# Minibinder design review: 8-oxo-dGTP diphosphatase

The target is 8-oxo-dGTP diphosphatase from Chloroflexota.

Target sequence: MTQNSTTQIRRVVSAILMNEQGTVLLQQRDNADLKPDLPYPGYWTFFGGAVEPGEEPGDAIRRELLEELEIEAVLKFWQSYQCPARTIPGEVVTINYVYIGRLDRDLATMTLHEGQKMDYFSQSASTALELAFMQSPVLANFFEQRRILFNEADDE

Starting minibinder: PSVLEEVADILIDLAKAESKPDANSEEARPLMQRLIELLRENEESEDEESEVIVRLVRFFFKFFPSIAKKYLSDDELDFLEDYLDR

This is the structural model for those sequences.
Amino acid sequence: MTQNSTTQIRRVVSAILMNEQGTVLLQQRDNADLKPDLPYPGYWTFFGGAVEPGEEPGDAIRRELLEELEIEAVLKFWQSYQCPARTIPGEVVTINYVYIGRLDRDLATMTLHEGQKMDYFSQSASTALELAFMQSPVLANFFEQRRILFNEADDE
Amino acid sequence: PSVLEEVADILIDLAKAESKPDANSEEARPLMQRLIELLRENEESEDEESEVIVRLVRFFFKFFPSIAKKYLSDDELDFLEDYLDR
């Protein structure tokens, strides 16, 4: 995917990271008092960020995880979706490339470099969250499909 | 604001309204009606912006499939279905 220079579209990447207990890692966005014009203050999101010029989405998500959490993970592309977003001036739409991966790290062993906090959420716990950028149905679809999505030859 | 910007803002507000435990029809219904009005007014447009609008709206209803049936009449649903098949 390339960024559309004539239609105010940006490319972004996200990662859904699940541990052996079947819970997924999410981050909570900063509150409005820290960034008053930022959309979705205090909402929860997948880890991720913008794809830089000349960067492939797969490289972008690996870079973002290293920058935000200081981790590396084996990631598999799952799907993309378009989402209305007004994060910066001139932006109207994002195309979000969603990657999935396994991550079995305790919260205490990771450093959060952006946002106010992070936590692991079960499928049921996640339904009580307010997720940014239309991510609630994306996460629900992930939980419905997770066994198929992680079905690799080495896992039988 | 452009039509794309108005559509995007409506979809953001609709997504927020439908994310609450008790979806508020007093907030969502006028947003849905305004969305349909905008799409009808731009039905004949075939430029790059219109293509983006179609993809954005199609994806929104893929993830919120019940919302259209909740707020739109059968005639409005037929229109929407045809509009999204472009």

Nothing here has been measured: every structure and outcome is a computational prediction.

## Round 1: L56Y/F63Y

Both swaps fall in the binder's helix 3. Leu56 rests against the target's Gln82, Cys83, Pro84 and Val93, and Phe63 against its Pro137 and Val138.

In this binder, L56Y/F63Y is predicted to reduce binding, so the starting design remains the parent, the best so far. The variant cannot be placed reliably on the target. Tyrosine's bulk or hydroxyl may suit these largely nonpolar patches poorly, but the pair does not reveal which swap is responsible.

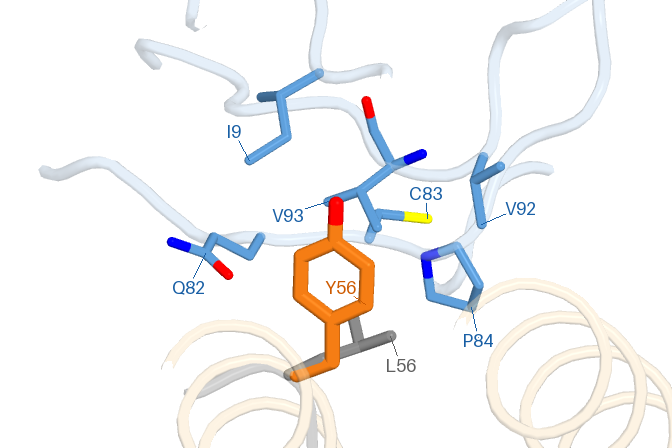
L56Y laid onto the parent's pose, with the old side chain gray, the new one orange, and target residues including Gln82, Cys83, Pro84 and Val93 blue. The close-ups each come from a single predicted structure, whose polar contacts are dashed; the text goes by what most predictions agree on, which may be fewer bonds.

## Round 2: I12Q

The binder's Ile12, in helix 1, lies against the target's Pro84.

Swapped into the parent, I12Q is predicted to impair binding and is dropped. No dependable bound arrangement emerges. A proline ring offers a hydrocarbon surface and no hydrogen-bond donor, so a polar amide is probably a poor substitute for isoleucine here.

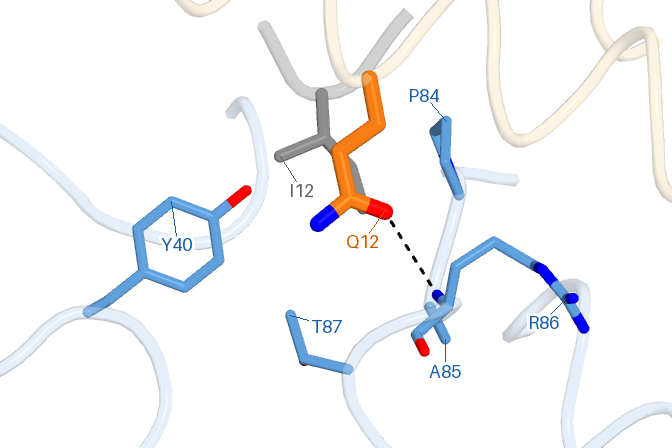
I12Q with the target's Tyr40, Pro84, Ala85 and Arg86.

## Round 3: E48I/L56R

In the binder's helix 3, Glu48 has no lasting contact with the target, while Leu56 covers the target's Gln82 to Pro84 and Val93.

If E48I/L56R goes ahead, the parent is expected to be the better binder, so it stays. The variant's position is uncertain. Burying a charge on leucine's nonpolar patch is the likelier cost, though E48I could contribute.

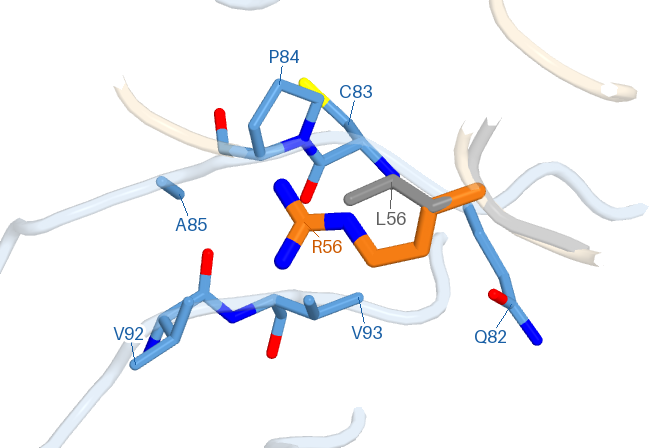
L56R laid onto the parent's pose, with the target's Gln82, Cys83, Pro84 and Val93.

## Round 4: I12R

Arginine replaces the binder's Ile12, the helix 1 residue that meets the target's Pro84.

In this binder, I12R is predicted to reduce binding and is set aside. The model finds no convincing placement. As with glutamine, losing a compact hydrophobic contact may be the cause, and the target's nearby Arg86 could also repel the added charge.

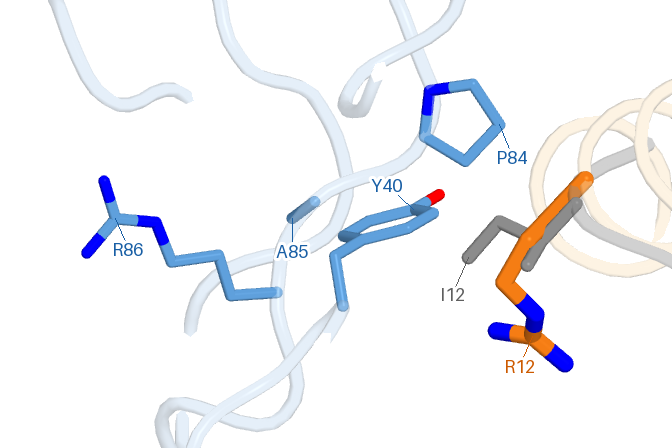
I12R with the target's Tyr40, Pro84, Ala85 and Arg86.

## Round 5: E5F/D9Y

The binder's Glu5 and Asp9, a turn apart in helix 1, each form a salt bridge with the target's Arg86. Glu5 also touches the target's Val92.

Swapped into the parent, the pair is predicted to impair binding, and both acids stay. The variant has no reliable binding mode. Aromatic rings can stack with arginine, but here they apparently cannot replace the charge pairing.

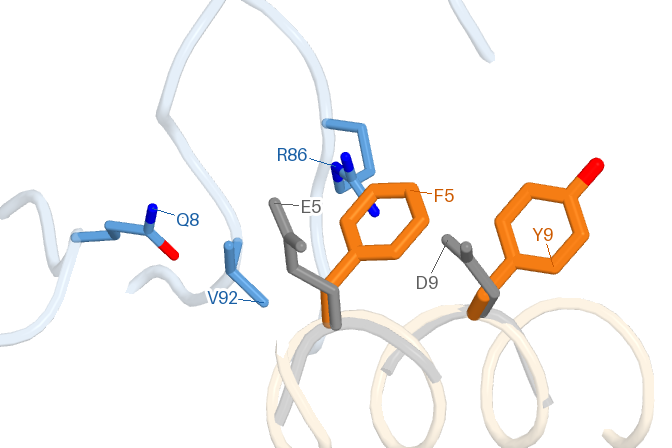
E5F/D9Y laid onto the parent's pose, with the target's Gln8, Arg86 and Val92.

## Round 6: L11M/K16M

In the binder's helix 1, Leu11 only grazes the target's Pro84, and Lys16 lies against the target's Tyr40.

If L11M/K16M goes ahead, the parent is expected to be roughly matched as a binder, and it is retained. Met11 settles onto Pro84, and Met16 reaches the target's Tyr43 as well as Tyr40. The binder's Ile12 also gains the target's Arg86, and its Phe59 the target's Met134. Methionine seems tolerated at both sites, but the added contacts bring no clear predicted benefit.

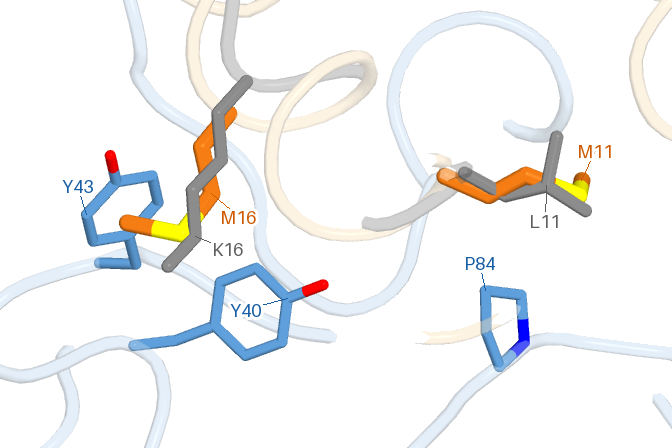
L11M/K16M with the target's Tyr40, Tyr43 and Pro84.

## Round 7: R55Y

The binder's Arg55, in helix 3, makes only glancing contact with the target's Gln82.

In this binder, R55Y is predicted to leave binding about the same and is not adopted. Tyr55 sits more fully against Gln82, and the binder's Leu11 closes onto the target's Pro84. The position probably lies at the rim, where either large side chain can fit.

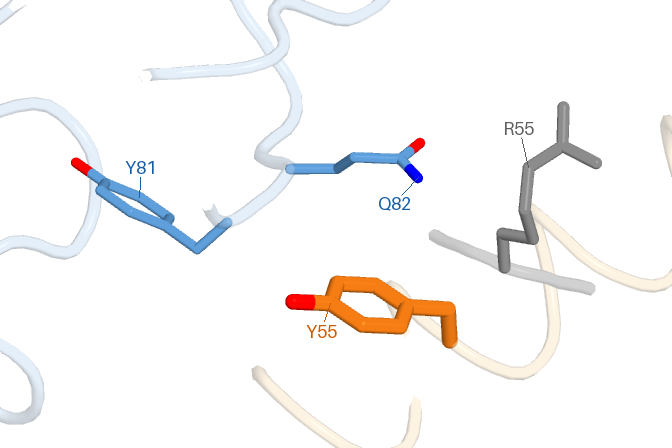
R55Y with the target's Tyr81 and Gln82.

## Round 8: L11A/E48N

The binder's Leu11, in helix 1, brushes the target's Pro84. Its Glu48, in helix 3, has no consistent target partner.

Swapped into the parent, L11A/E48N is predicted to impair binding and is discarded. The model cannot settle on a complex. Such sparse original contacts do not explain the loss, although Leu11 may help support the binder's own fold.

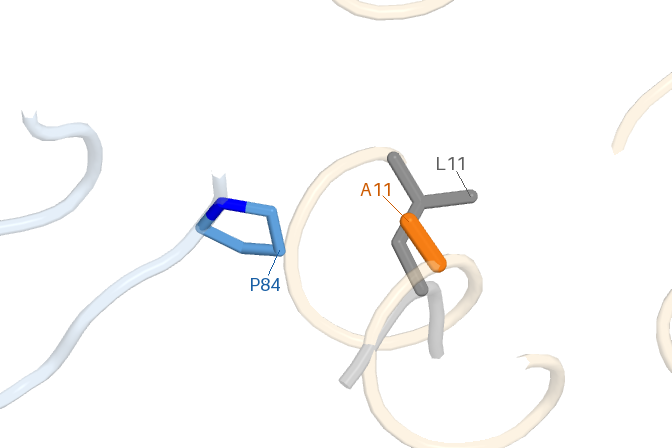
L11A with the target's Pro84.

## Round 9: L56P/F59P

Prolines replace two residues of the binder's helix 3: Leu56, which contacts the target's Gln82 to Pro84 and Val93, and Phe59, which leans on the target's Tyr81.

If L56P/F59P goes ahead, the parent is expected to bind better, so it is kept. The variant lacks a trustworthy placement. Proline cannot donate a backbone hydrogen bond, so these swaps probably distort the helix as well as removing hydrophobic surface.

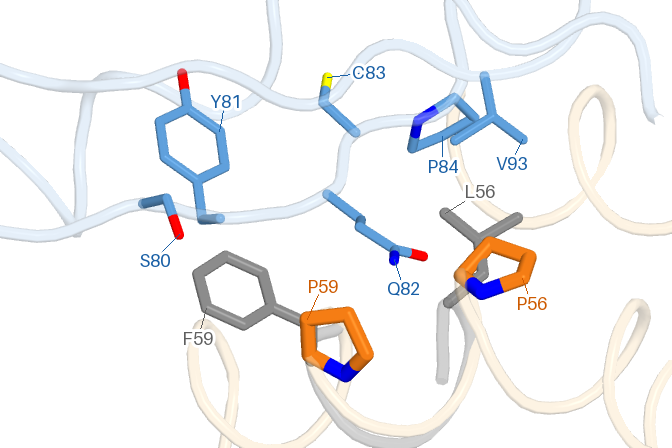
L56P/F59P laid onto the parent's pose, with target residues Ser80 to Pro84 and Val93.

## Round 10: L56Y

This round changes only the binder's Leu56, seated on the target's Gln82, Cys83, Pro84 and Val93.

In this binder, L56Y is predicted to reduce binding, and leucine stays. Again the docking is unresolved. This swap is thus enough to cause a loss without its round 1 partner, F63Y. The site seems to prefer leucine's size and branched shape to a rigid ring.

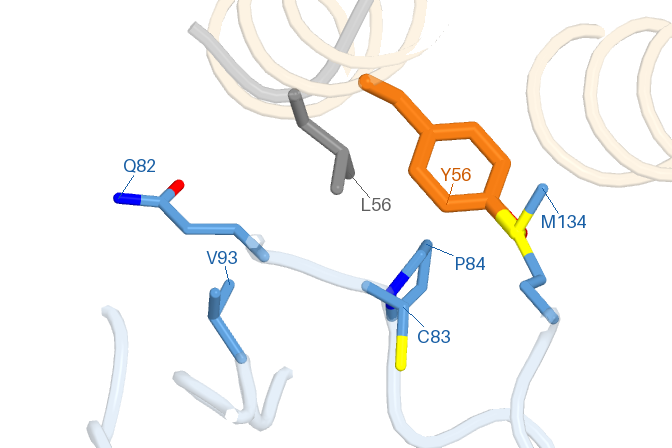
L56Y with the target's Gln82, Cys83, Pro84, Val93 and Met134.

## Round 11: L4I/E5Q

Near the start of the binder's helix 1, Leu4 and Glu5 both touch the target's Val92, and Glu5 forms a salt bridge with the target's Arg86.

Swapped into the parent, L4I/E5Q is predicted to impair binding and is not kept. No well-defined complex results. Neutralizing Glu5 is a plausible cause, consistent with round 5, but isoleucine's branching near the backbone could also fit poorly.

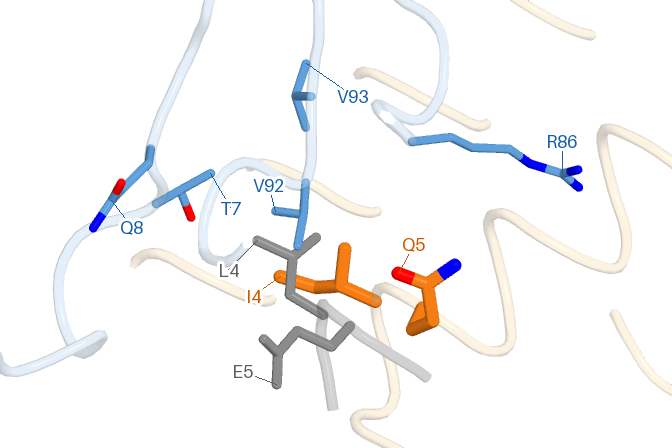
L4I/E5Q with the target's Thr7, Gln8, Arg86, Val92 and Val93.

## Round 12: L4A

The binder's Leu4, which rests on the target's Val92, is trimmed to alanine.

If L4A goes ahead, the parent is expected to be outperformed, so the variant becomes the new parent. Ala4 only skims Val92, but the binder's Ala8 now meets the target's Arg86 and Val92, and its Glu5 lies closer along Arg86. In helix 3, Leu56 loses the target's Gln82 and Phe59 loses the target's Tyr81. The smaller side chain probably lets helix 1 sit closer, outweighing those losses.

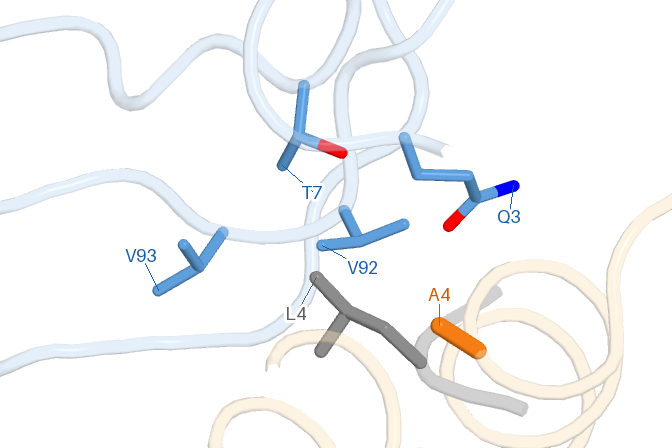
L4A with the target's Gln3, Thr7, Val92 and Val93.

## Round 13: L11D/R55Q

In the new parent, Leu11 of helix 1 sits against the target's Pro84, while Arg55 of helix 3 just reaches the target's Gln82.

In this binder, L11D/R55Q is predicted to reduce binding sharply and is dropped. The variant cannot be docked with confidence. Aspartate is the stronger suspect, since it puts a charge against proline and favors helices less than leucine, but neither swap is tested alone.

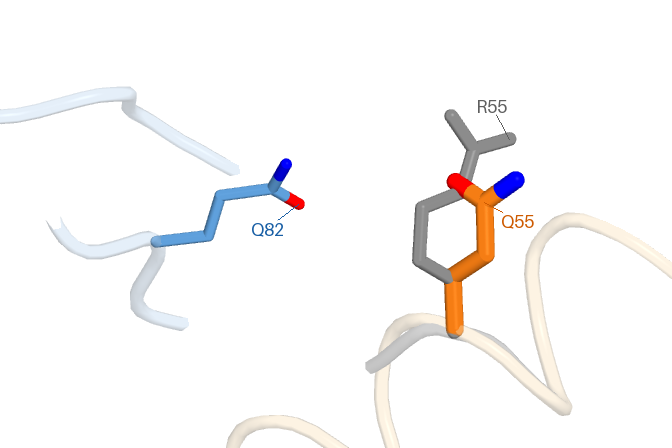
R55Q laid onto the parent's pose, with the target's Gln82.

## Round 14: I12Y/A15T

In the binder's helix 1, Ile12 now spans the target's Pro84, Ala85 and Arg86, and Ala15 lightly touches the target's Met134.

Swapped into the parent, I12Y/A15T is predicted to impair binding severely, leaving the parent unchanged. No credible bound position is found. Both swaps add bulk and a hydroxyl, so either could crowd a close-fitting, mostly nonpolar contact.

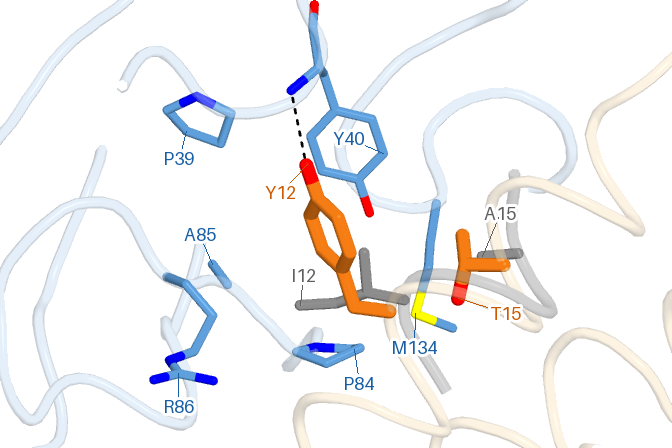
I12Y/A15T with the target's Tyr40, Pro84, Ala85, Arg86 and Met134.

## Round 15: S19R/F64Y

The binder's Ser19, in helix 1, is just within reach of the target's Leu129, Glu130, Leu131 and Ser136. Its Phe64, in the loop after helix 3, rests on the target's Met134.

If S19R/F64Y goes ahead, the parent is expected to be surpassed, and both swaps are carried forward. Arg19 lies along Glu130 and hydrogen-bonds to Ser136 and the Leu129 backbone, while Tyr64 keeps the Met134 contact. Arginine's reach into this polar patch is the likelier source of the gain, though the pair leaves that unproven.

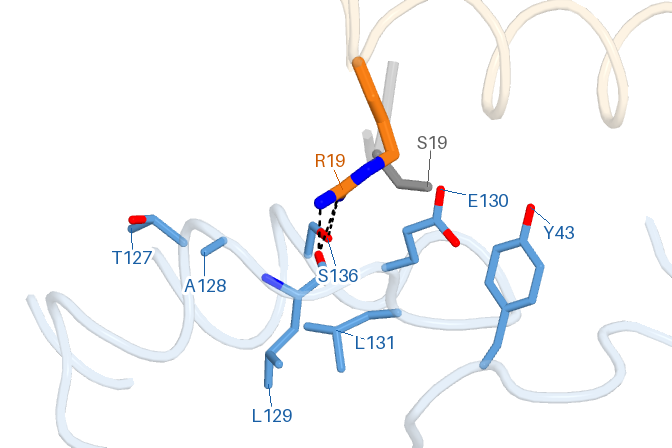
S19R with the target's Leu129, Glu130, Leu131 and Ser136.

## Round 16: I12V/L56M

The binder's Ile12, in helix 1, covers the target's Pro84, Ala85 and Arg86. Its Leu56, in helix 3, meets the target's Pro84, Val92 and Val93.

In this binder, I12V/L56M is predicted to reduce binding greatly, and neither swap is kept. Val12 and Met56 each retain only Pro84. Both are still hydrophobic, which suggests that shape matters too: valine is shorter than isoleucine, and methionine lacks leucine's branch.

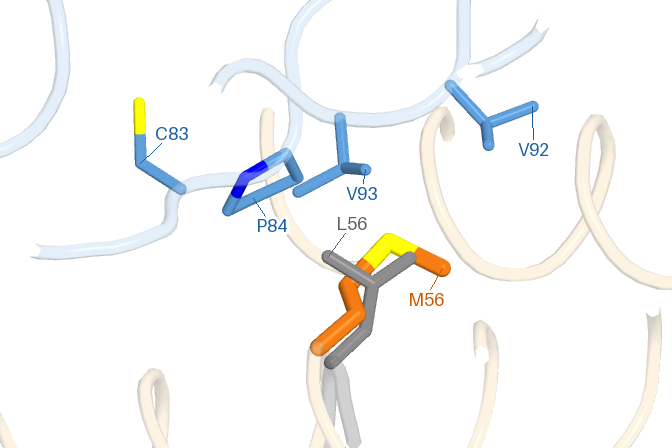
L56M with the target's Cys83, Pro84, Val92 and Val93.

## Round 17: F59S/F63L

In the binder's helix 3, Phe59 now lies against the target's Gln82, and Phe63 against the target's Tyr81, Met134, Pro137 and Val138.

Swapped into the parent, F59S/F63L is predicted to boost binding, and both swaps are adopted. Ser59 stays against Gln82 and adds a hydrogen bond to its backbone, while Leu63 keeps phenylalanine's partners. The binder's Ile12 loses the target's Ala85, and its Arg55 loses Gln82. The new bond or an easier fit of smaller side chains may explain the gain, but the swaps cannot be credited separately.

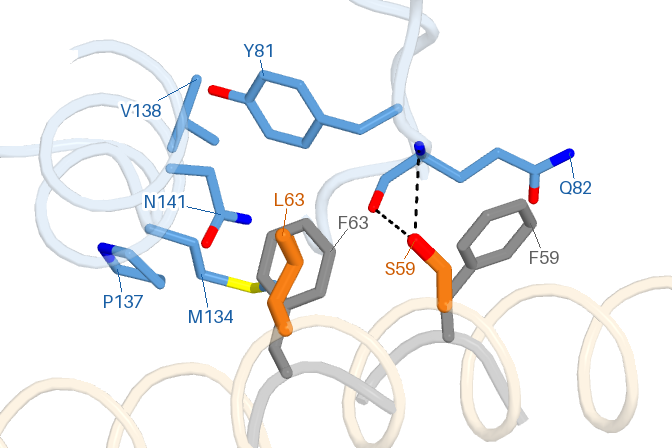
F59S/F63L with the target's Tyr81, Gln82, Met134, Pro137 and Val138.

## The resulting design

The best design carries L4A/S19R/F59S/F63L/F64Y. It is predicted to bind far better than the starting design, and its interface is modelled with confidence.

Final sequence: PSVAEEVADILIDLAKAERKPDANSEEARPLMQRLIELLRENEESEDEESEVIVRLVRSFFKLYPSIAKKYLSDDELDFLEDYLDR

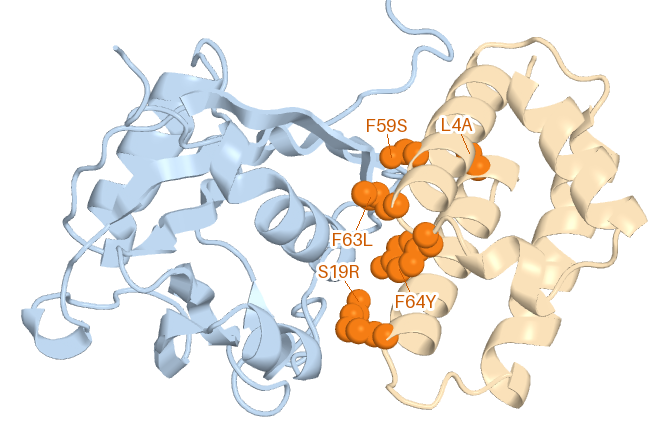
The final complex, with the target pale blue, the binder pale orange and side chains that differ from the start as orange spheres.

## What this target wants

The predictions favor closely fitted aliphatic side chains around the target's Pro84: the binder's Ile12 and Leu56, supported by Leu11. Every variant altering position 12 or 56 fares worse. Glutamine or arginine at 12 and tyrosine at 56 do so alone, and even the conservative I12V/L56M pair is costly.

At the target's Arg86 and Val92, the models favor acids at binder positions 5 and 9, with small residues at 4 and 8. L4A is the only gain traced to a single swap.

The target's Met134 and neighboring Tyr81, Pro137 and Val138 form another largely nonpolar patch, covered by the binder's Phe60, Leu63 and Tyr64. Polar side chains appear to suit the edges, with Ser59 bonding to the target's Gln82 backbone and Arg19 beside its Glu130. Each arrives with a second swap, however, and Arg19's hydrogen bonds do not persist in the final model. Binder positions 16 and 55 look more permissive.

The predictions argue against charge or bulky rings beside Pro84, removing the acids that face Arg86, and prolines within helix 3. They also caution against judging a swap by added contacts, which bring no clear benefit in rounds 6 and 7.